The target was a DUF3850 domain-containing protein from Thomasclavelia: MVHEKLKMKGRHEIMIKTHELDVTASKFSELLESNYKIIKQNDYEQNDYILFREIETVEEEVSYTSKSQLTQIKQIINDEGIKEGYVLAVLNKI

The starting design was an 83-residue minibinder: QKEDIEILKEIIEASEEVLEEGPSMAEMVVLSYLMAPQLDKIADGKEAKRMFYKVLNAPKLEDGIKDFKEAVEYMKEKVKELQ

Backbone model:
């Protein structure tokens, strides 16, 4: 997905990078119980925002349930114990 | 006081630019989140949080845009009242 950068006019240009991830109900529930999540590798950086949006599939149709969680990345961890192509995101839940 | 208003004006300008260029849910949710602490200083922080959760939990993009526009107009009204 194309990442959006937000600028605020003033004395300093402020760059805020945001990401949006669709997650199943079970993965959304995991997010509510922990401050970390394994996600596919992307251009994630510390202080980026991730909006997790819950989706459900009924008879092969995907729709949003209206449950969402805004998070901010505290740290991105890439370790040999993590599946290739994935990273561990340590998150601050907002 | 005046610096707080200046920050809010910057958030308003960013919000209007996002709306003009085709907003994403993530952009609107983040901007609504950034509004809340600023509005808490000059107006009603509880109302700001209520508007944030309306945007956050909007079922469709169109609903999110409507709710976000209401938040931007609320913020513009409060800034105008202080000038």
């Amino acid at each position: 997905m194309v990442h959006e950068k937000l600028k605020m006019k003033g004395r300093h240009e402020i760059m805020i990078k945001t990401h949006e991830l669709d997650v199943t109900a079970s993965k959304f529930s995991e997010l509510l119980e922990s401050n970390y999540k394994i996600i596919k590798q992307n251009d994630y950086e510390q202080n980026d925002y991730i909006l997790f949006r819950e989706i459900e599939t009924v008879e092969e149709e995907v729709s949003y349930t209206s449950k969402s969680q805004l998070t901010q990345i505290k740290q991105i961890i890439n370790d040999e114990g993590i599946k290739e192509g994935y990273v561990l995101a340590v998150l601050n839940k907002i | 006081q005046k610096e707080d208003i200046e920050i809010l004006k910057e958030i308003i300008e960013a919000s209007e630019e996002v709306l003009e260029e085709g907003p994403s849910m993530a952009e609107m949710v983040v901007l609504s989140y950034l509004m809340a602490p600023q509005l808490d200083k000059i107006a009603d922080g509880k109302e700001a949080k209520r508007m944030f959760y309306k945007v956050l939990n909007a079922p469709k993009l169109e609903d999110g845009i409507k709710d976000f526009k209401e938040a931007v107009e609320y913020m513009k009204e409060k800034v105008k009242e202080l000038q």

The site lay mostly on the target's strands. The binder's second helix rested across them, placing A26, V29, V30 and Y33 on a largely hydrophobic surface formed by target T18, Y49, L51 and L70. Helix 1 met target M8, K9 and G10, while helix 3 reached target S68 and L70. All structures and binding effects described here were computed, not measured.

The first design made the swap E13F in helix 1, where the glutamate only grazed target K9. The predicted consequence was essentially unchanged binding, so the starting design remained the running best. The phenylalanine found no lasting contact, suggesting that it had little target surface to lie against.

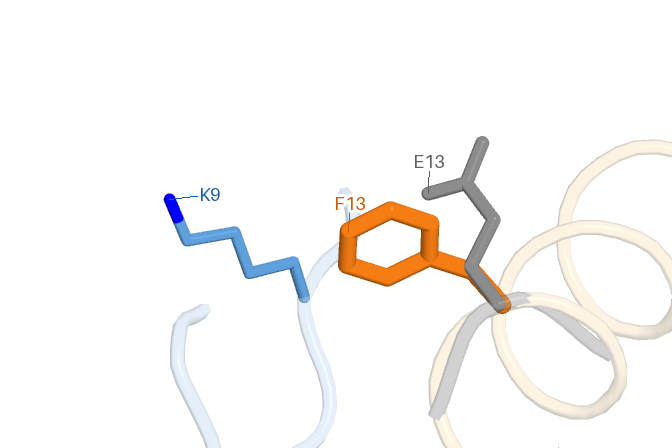
E13F is shown with the old side chain in gray, the new one in orange and target K9 in blue. The close-ups each come from a single predicted structure, whose polar contacts are dashed; the discussion ignores those that don't recur across predictions.

E10A/A26G changed a glutamate that rested on target K9 and G10, and an alanine that sat against target L51 with its backbone hydrogen-bonded to target E20. Predicted binding worsened. The pose shifted, A10 only brushed target I14, and G26 kept the hydrogen bond but lost L51. Glycine may have cost both packing and helix stability, although the swaps were not tested separately.

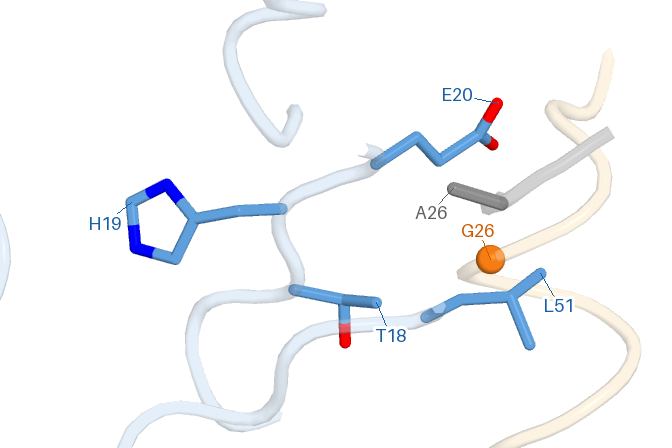
A26G is shown with target T18, H19, E20 and L51.

L34E replaced a helix 2 leucine in light contact with target I16 and Y49. This variant was predicted to lose affinity. The glutamate skimmed target M8 and Y49, so the likely problem was a charge in nonpolar surroundings with no partner to offset it.

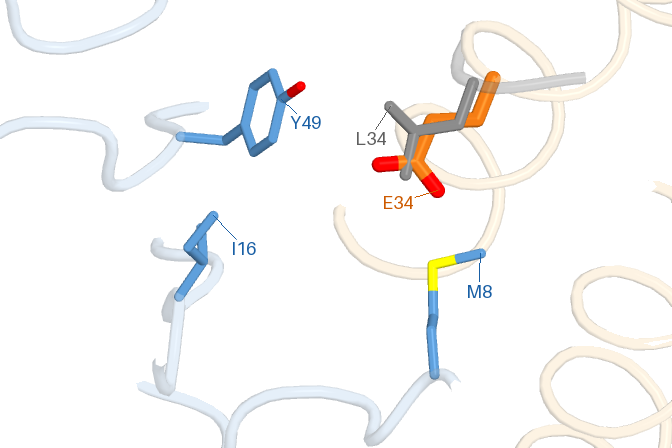
L34E is shown beside target M8, I16 and Y49.

V30L lengthened a helix 2 side chain nestled against target T18 and Y49. Incorporating it was expected to reduce affinity. Leucine reached the same residues, but the pose moved, separating binder Y33 from target Y49 and binder F52 from target L70. The extra length apparently came at its neighbours' expense.

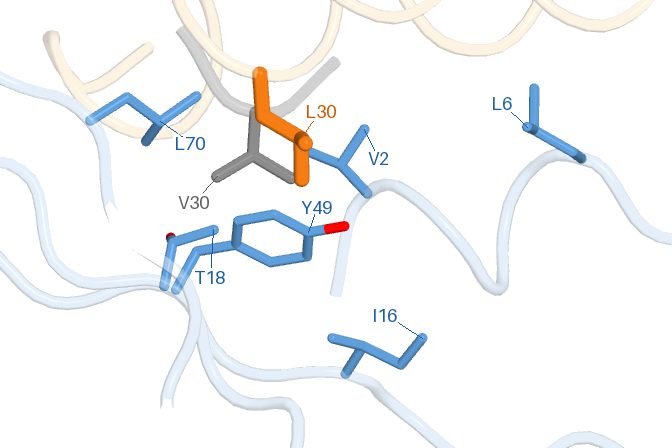
V30L is shown among target L6, I16, T18, Y49 and L70.

E10Q/E13R removed two acidic groups from helix 1, where E10 lay against target K9 and G10, and E13 just reached K9. The variant's affinity was estimated to be close to that of the running best, and it was not kept. Q10 had no persistent contact and R13 only grazed K9, suggesting that charge mattered little along this edge.

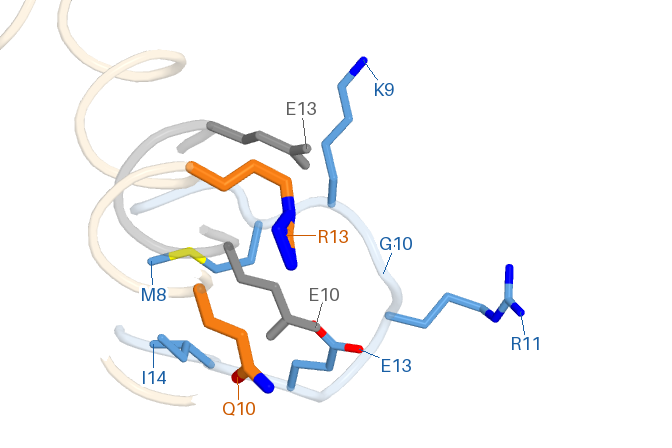
E10Q/E13R is shown near target M8, K9, G10 and R11.

A26R put a long, charged side chain in place of the helix 2 alanine beside target E20 and L51. The predicted consequence was greatly weakened binding. No reliable bound arrangement emerged. Although E20 offered an opposite charge, a position whose backbone lay so close to the target probably had no room for arginine.

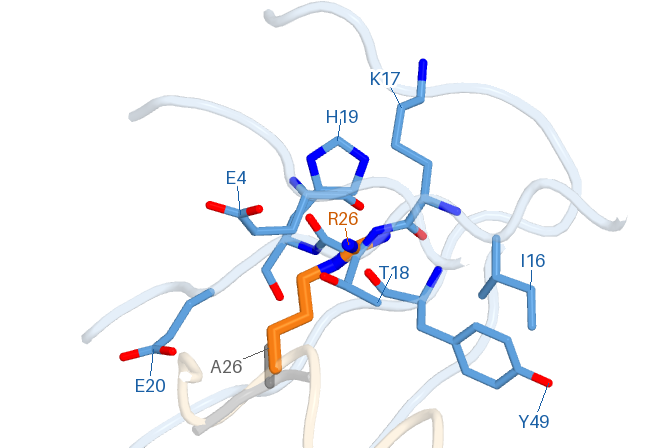
A26R is laid onto the earlier design's pose, with target T18, H19, E20 and Y49.

V30W exchanged the valine on target T18 and Y49 for the largest aromatic side chain. Modelled binding became far worse, and the binder could not be placed with confidence. Together with the leucine result, this suggested that valine already filled the available space.

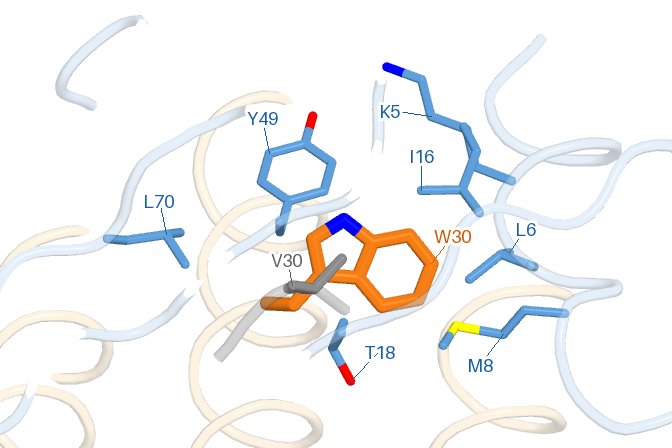
V30W is shown among target L6, I16, T18, Y49 and L70.

S24T added a methyl group in the loop before helix 2, where serine lightly touched target E4 and E20. The variant was predicted to gain affinity and became the running best, carrying T24 forward. Threonine merely brushed E20, so the contacts did not explain the gain.

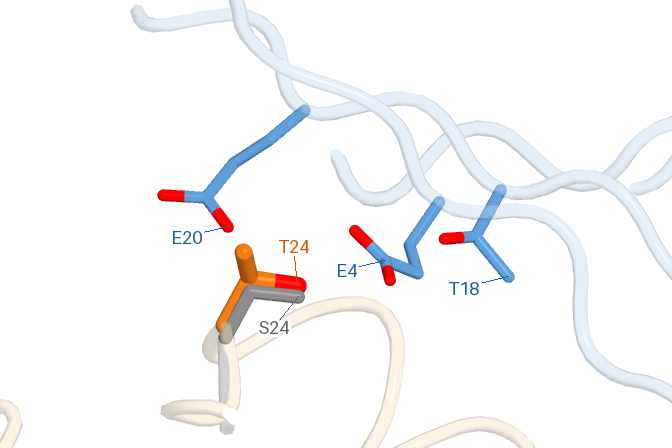
S24T is shown with target E4, T18 and E20.

E10D shortened the helix 1 glutamate, which now rested on target M8 and K9. Incorporating it was expected to leave affinity about the same, and the running best stood. Aspartate retained only M8, another sign that this position was tolerant.

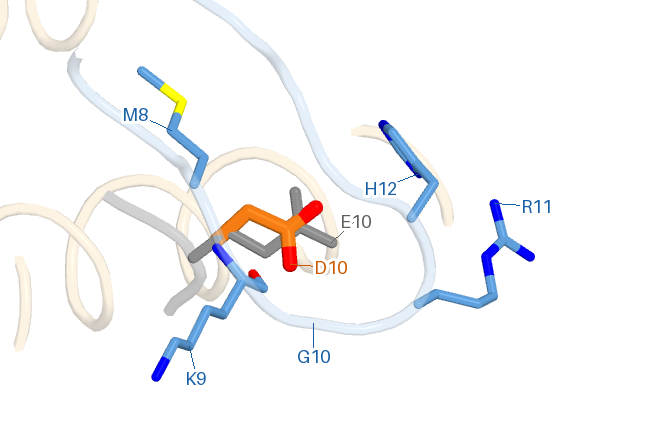
E10D is shown beside target M8, K9, G10, R11 and H12.

M25K/M35L changed two helix 2 methionines: M25 leaned on target R53, while M35 had no regular partner on the target. The variant's affinity was estimated to be far below that of the running best, with no dependable pose. Repulsion between the new lysine and target R53 was plausible, but M35L might also have disturbed the binder's own packing.

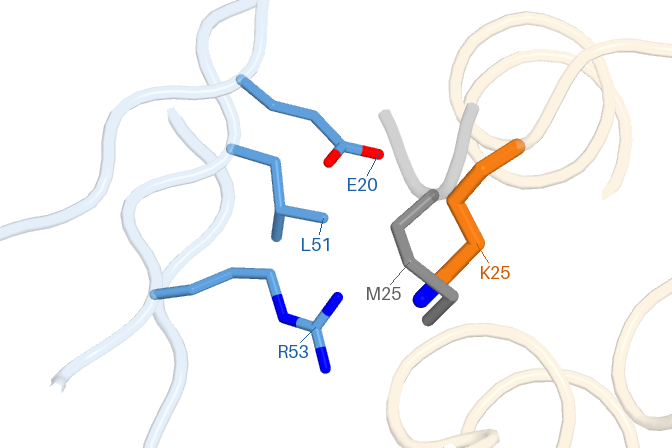
M25K is shown with target E20, L51 and R53.

A26D/F52Y altered the alanine against target E20 and L51, along with a helix 3 phenylalanine on target L70. The predicted consequence was much weaker binding, and the modelled complex was too uncertain to give contacts. Aspartate would bring a negative charge close to E20, and tyrosine a hydroxyl close to a hydrophobic surface. Either could have contributed.

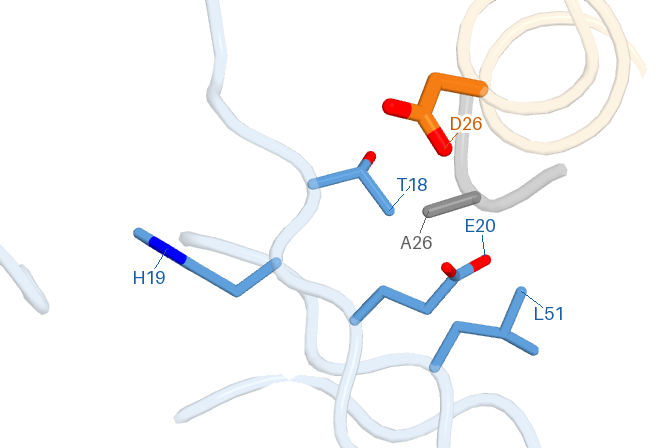
A26D is shown with target T18, H19, E20 and L51.

E27R/A58Y reversed the charge of a helix 2 glutamate that lay on target L6 and the similarly charged E4, and enlarged a loop alanine that grazed target S66. Predicted binding worsened sharply. Yet R27 formed a salt bridge with target E4 and a hydrogen bond to the backbone of target K5, while Y58 brushed target R53. These attractive-looking contacts did not account for the loss, and neither swap could be singled out.

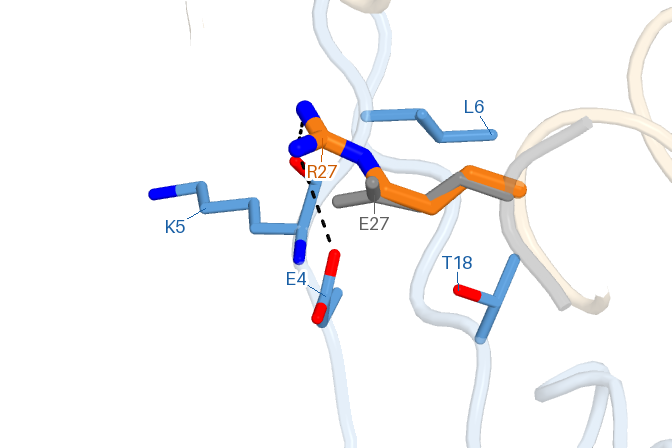
E27R is shown beside target E4, K5, L6 and T18.

E27P replaced the same glutamate, next to target E4 and L6, with proline. The variant was predicted to lose a great deal of affinity and had no trustworthy pose. Proline lacks a backbone amide hydrogen and restricts the chain's geometry, so it may have distorted this part of helix 2.

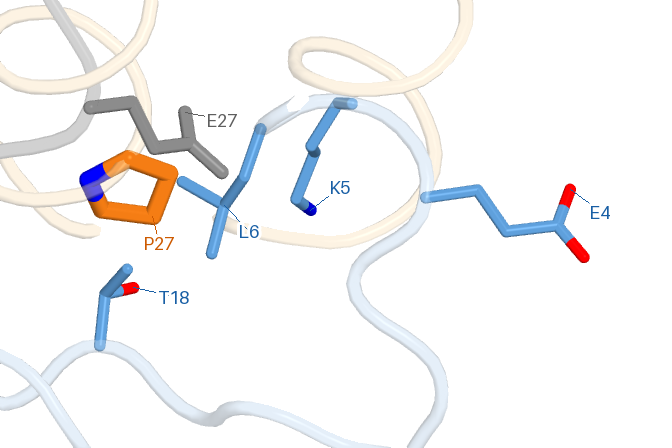
E27P is shown beside target E4, K5, L6 and T18.

E21Q/E27Y neutralized helix 1's E21, which had no sustained target contact, and set an aromatic ring where E27 met target E4 and L6. Incorporating the pair was expected to reduce affinity. Y27 lay against target E4, L6 and T18 and hydrogen-bonded to the backbone of E4 and K5, while Q21 stayed unengaged. Again, the new contacts offered no clear reason for the result.

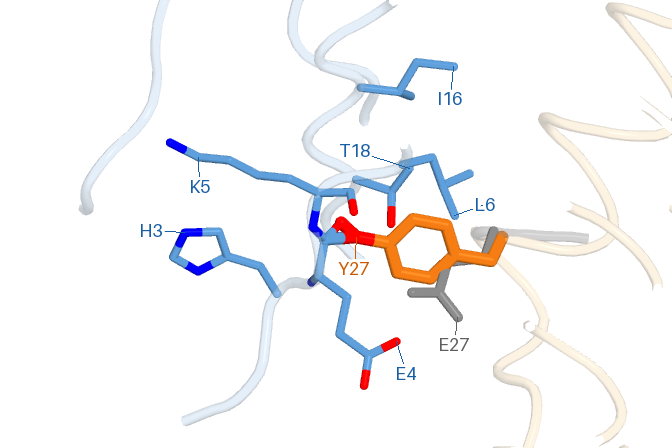
E27Y is shown among target H3, E4, K5, L6 and T18.

E10D/E27M shortened the glutamate on target M8 and K9 and replaced the one on target E4 and L6 with methionine. This variant's affinity was estimated to be higher than that of the running best, and both swaps were kept. D10 touched K9, and M27 preserved the packing on E4 and L6 without the charge conflict. Since E10D alone had changed little, the gain probably came from the flexible, uncharged methionine.

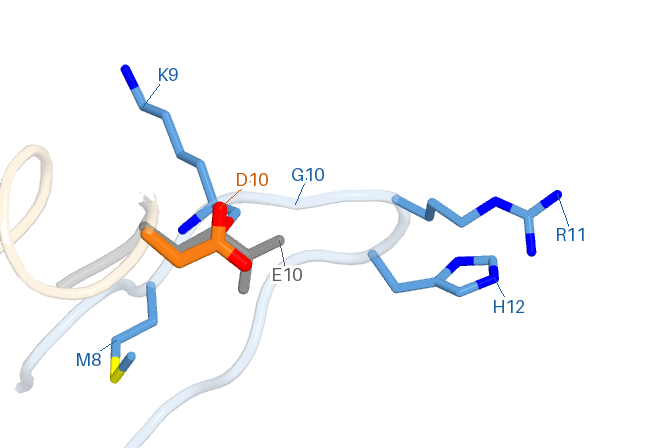
E10D is shown near target M8, K9, G10, R11 and H12.

M27T placed a smaller, polar residue where that methionine met target E4 and L6. The predicted consequence was roughly preserved binding, and M27 stayed. Threonine touched the same residues, suggesting that shedding the charge without adding bulk mattered more than methionine itself.

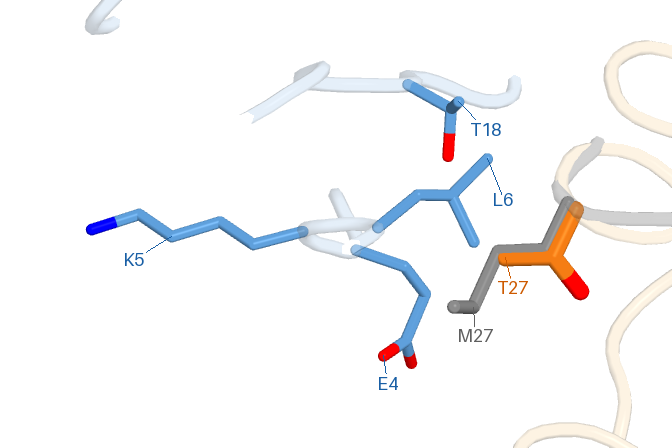
M27T is shown beside target E4, K5, L6 and T18.

A26P/Y53R changed the alanine that sat against target E20 and L51, its backbone bonded to E20, and a helix 3 tyrosine with no stable target contact. The variant was predicted to gain affinity and became the running best. P26 gave up the hydrogen bond but fitted against target T18, H19, E20 and L51, while binder R53 stayed off the interface. Binder V18, E21 and M27 picked up target H3, although M27 left target E4 and V30 left target L6. A compact proline ring often suits the very start of a helix, which may explain the gain, but no design separated it from Y53R.

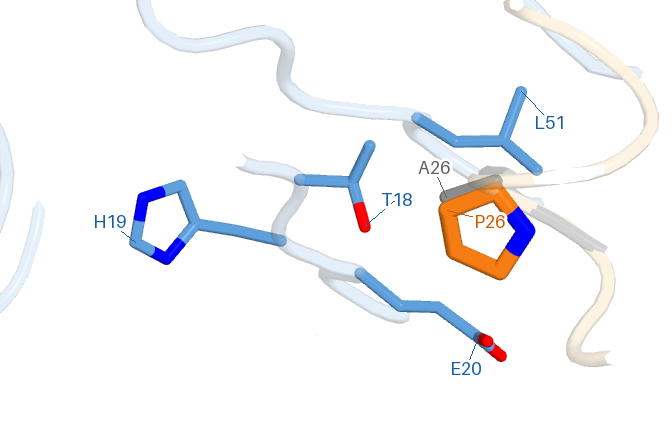
A26P is shown with target T18, H19, E20 and L51.

The best design overall carried E10D/S24T/A26P/E27M/Y53R and was predicted to bind far better than the start, with a confidently modelled interface: QKEDIEILKDIIEASEEVLEEGPTMPMMVVLSYLMAPQLDKIADGKEAKRMFRKVLNAPKLEDGIKDFKEAVEYMKEKVKELQ

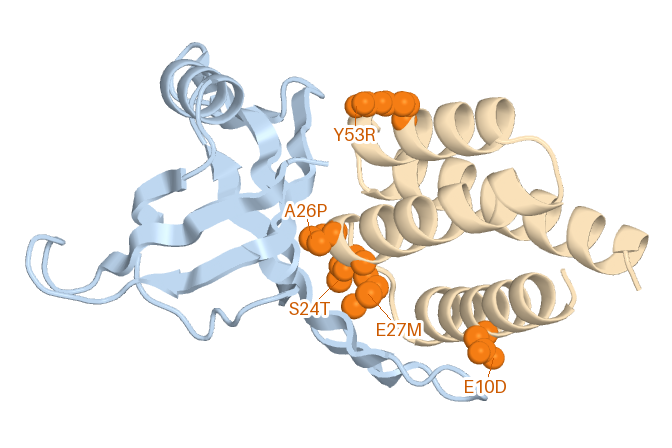
The final complex is shown with the target in pale blue, the binder in pale orange and the side chains that differ from the start as orange spheres.

For this target, the predictions favored a closely fitted, mostly hydrophobic helix 2. Binder V29, V30 and Y33 covered the surface around target Y49, L51 and L70, with M25 on target R53, L31 on target L6 and L34 on target I16. Binder F52 and L56 supported one side, while helix 1 and the loop threonine at 24 met the target's N-terminal stretch on the other.

The favored binder side chains were compact and nonpolar at 26 (alanine or proline), valine-sized at 30, and uncharged and modest in bulk at 27 (methionine or threonine), with threonine preferred over serine at 24. Positions 10 and 13 were comparatively forgiving. The predictions argued against larger residues at 30, arginine at 26, proline at 27 and glutamate at 34. Evidence from paired swaps also cautioned, less firmly, against lysine at 25, glycine or aspartate at 26, and arginine or tyrosine at 27, even when the latter made new polar contacts.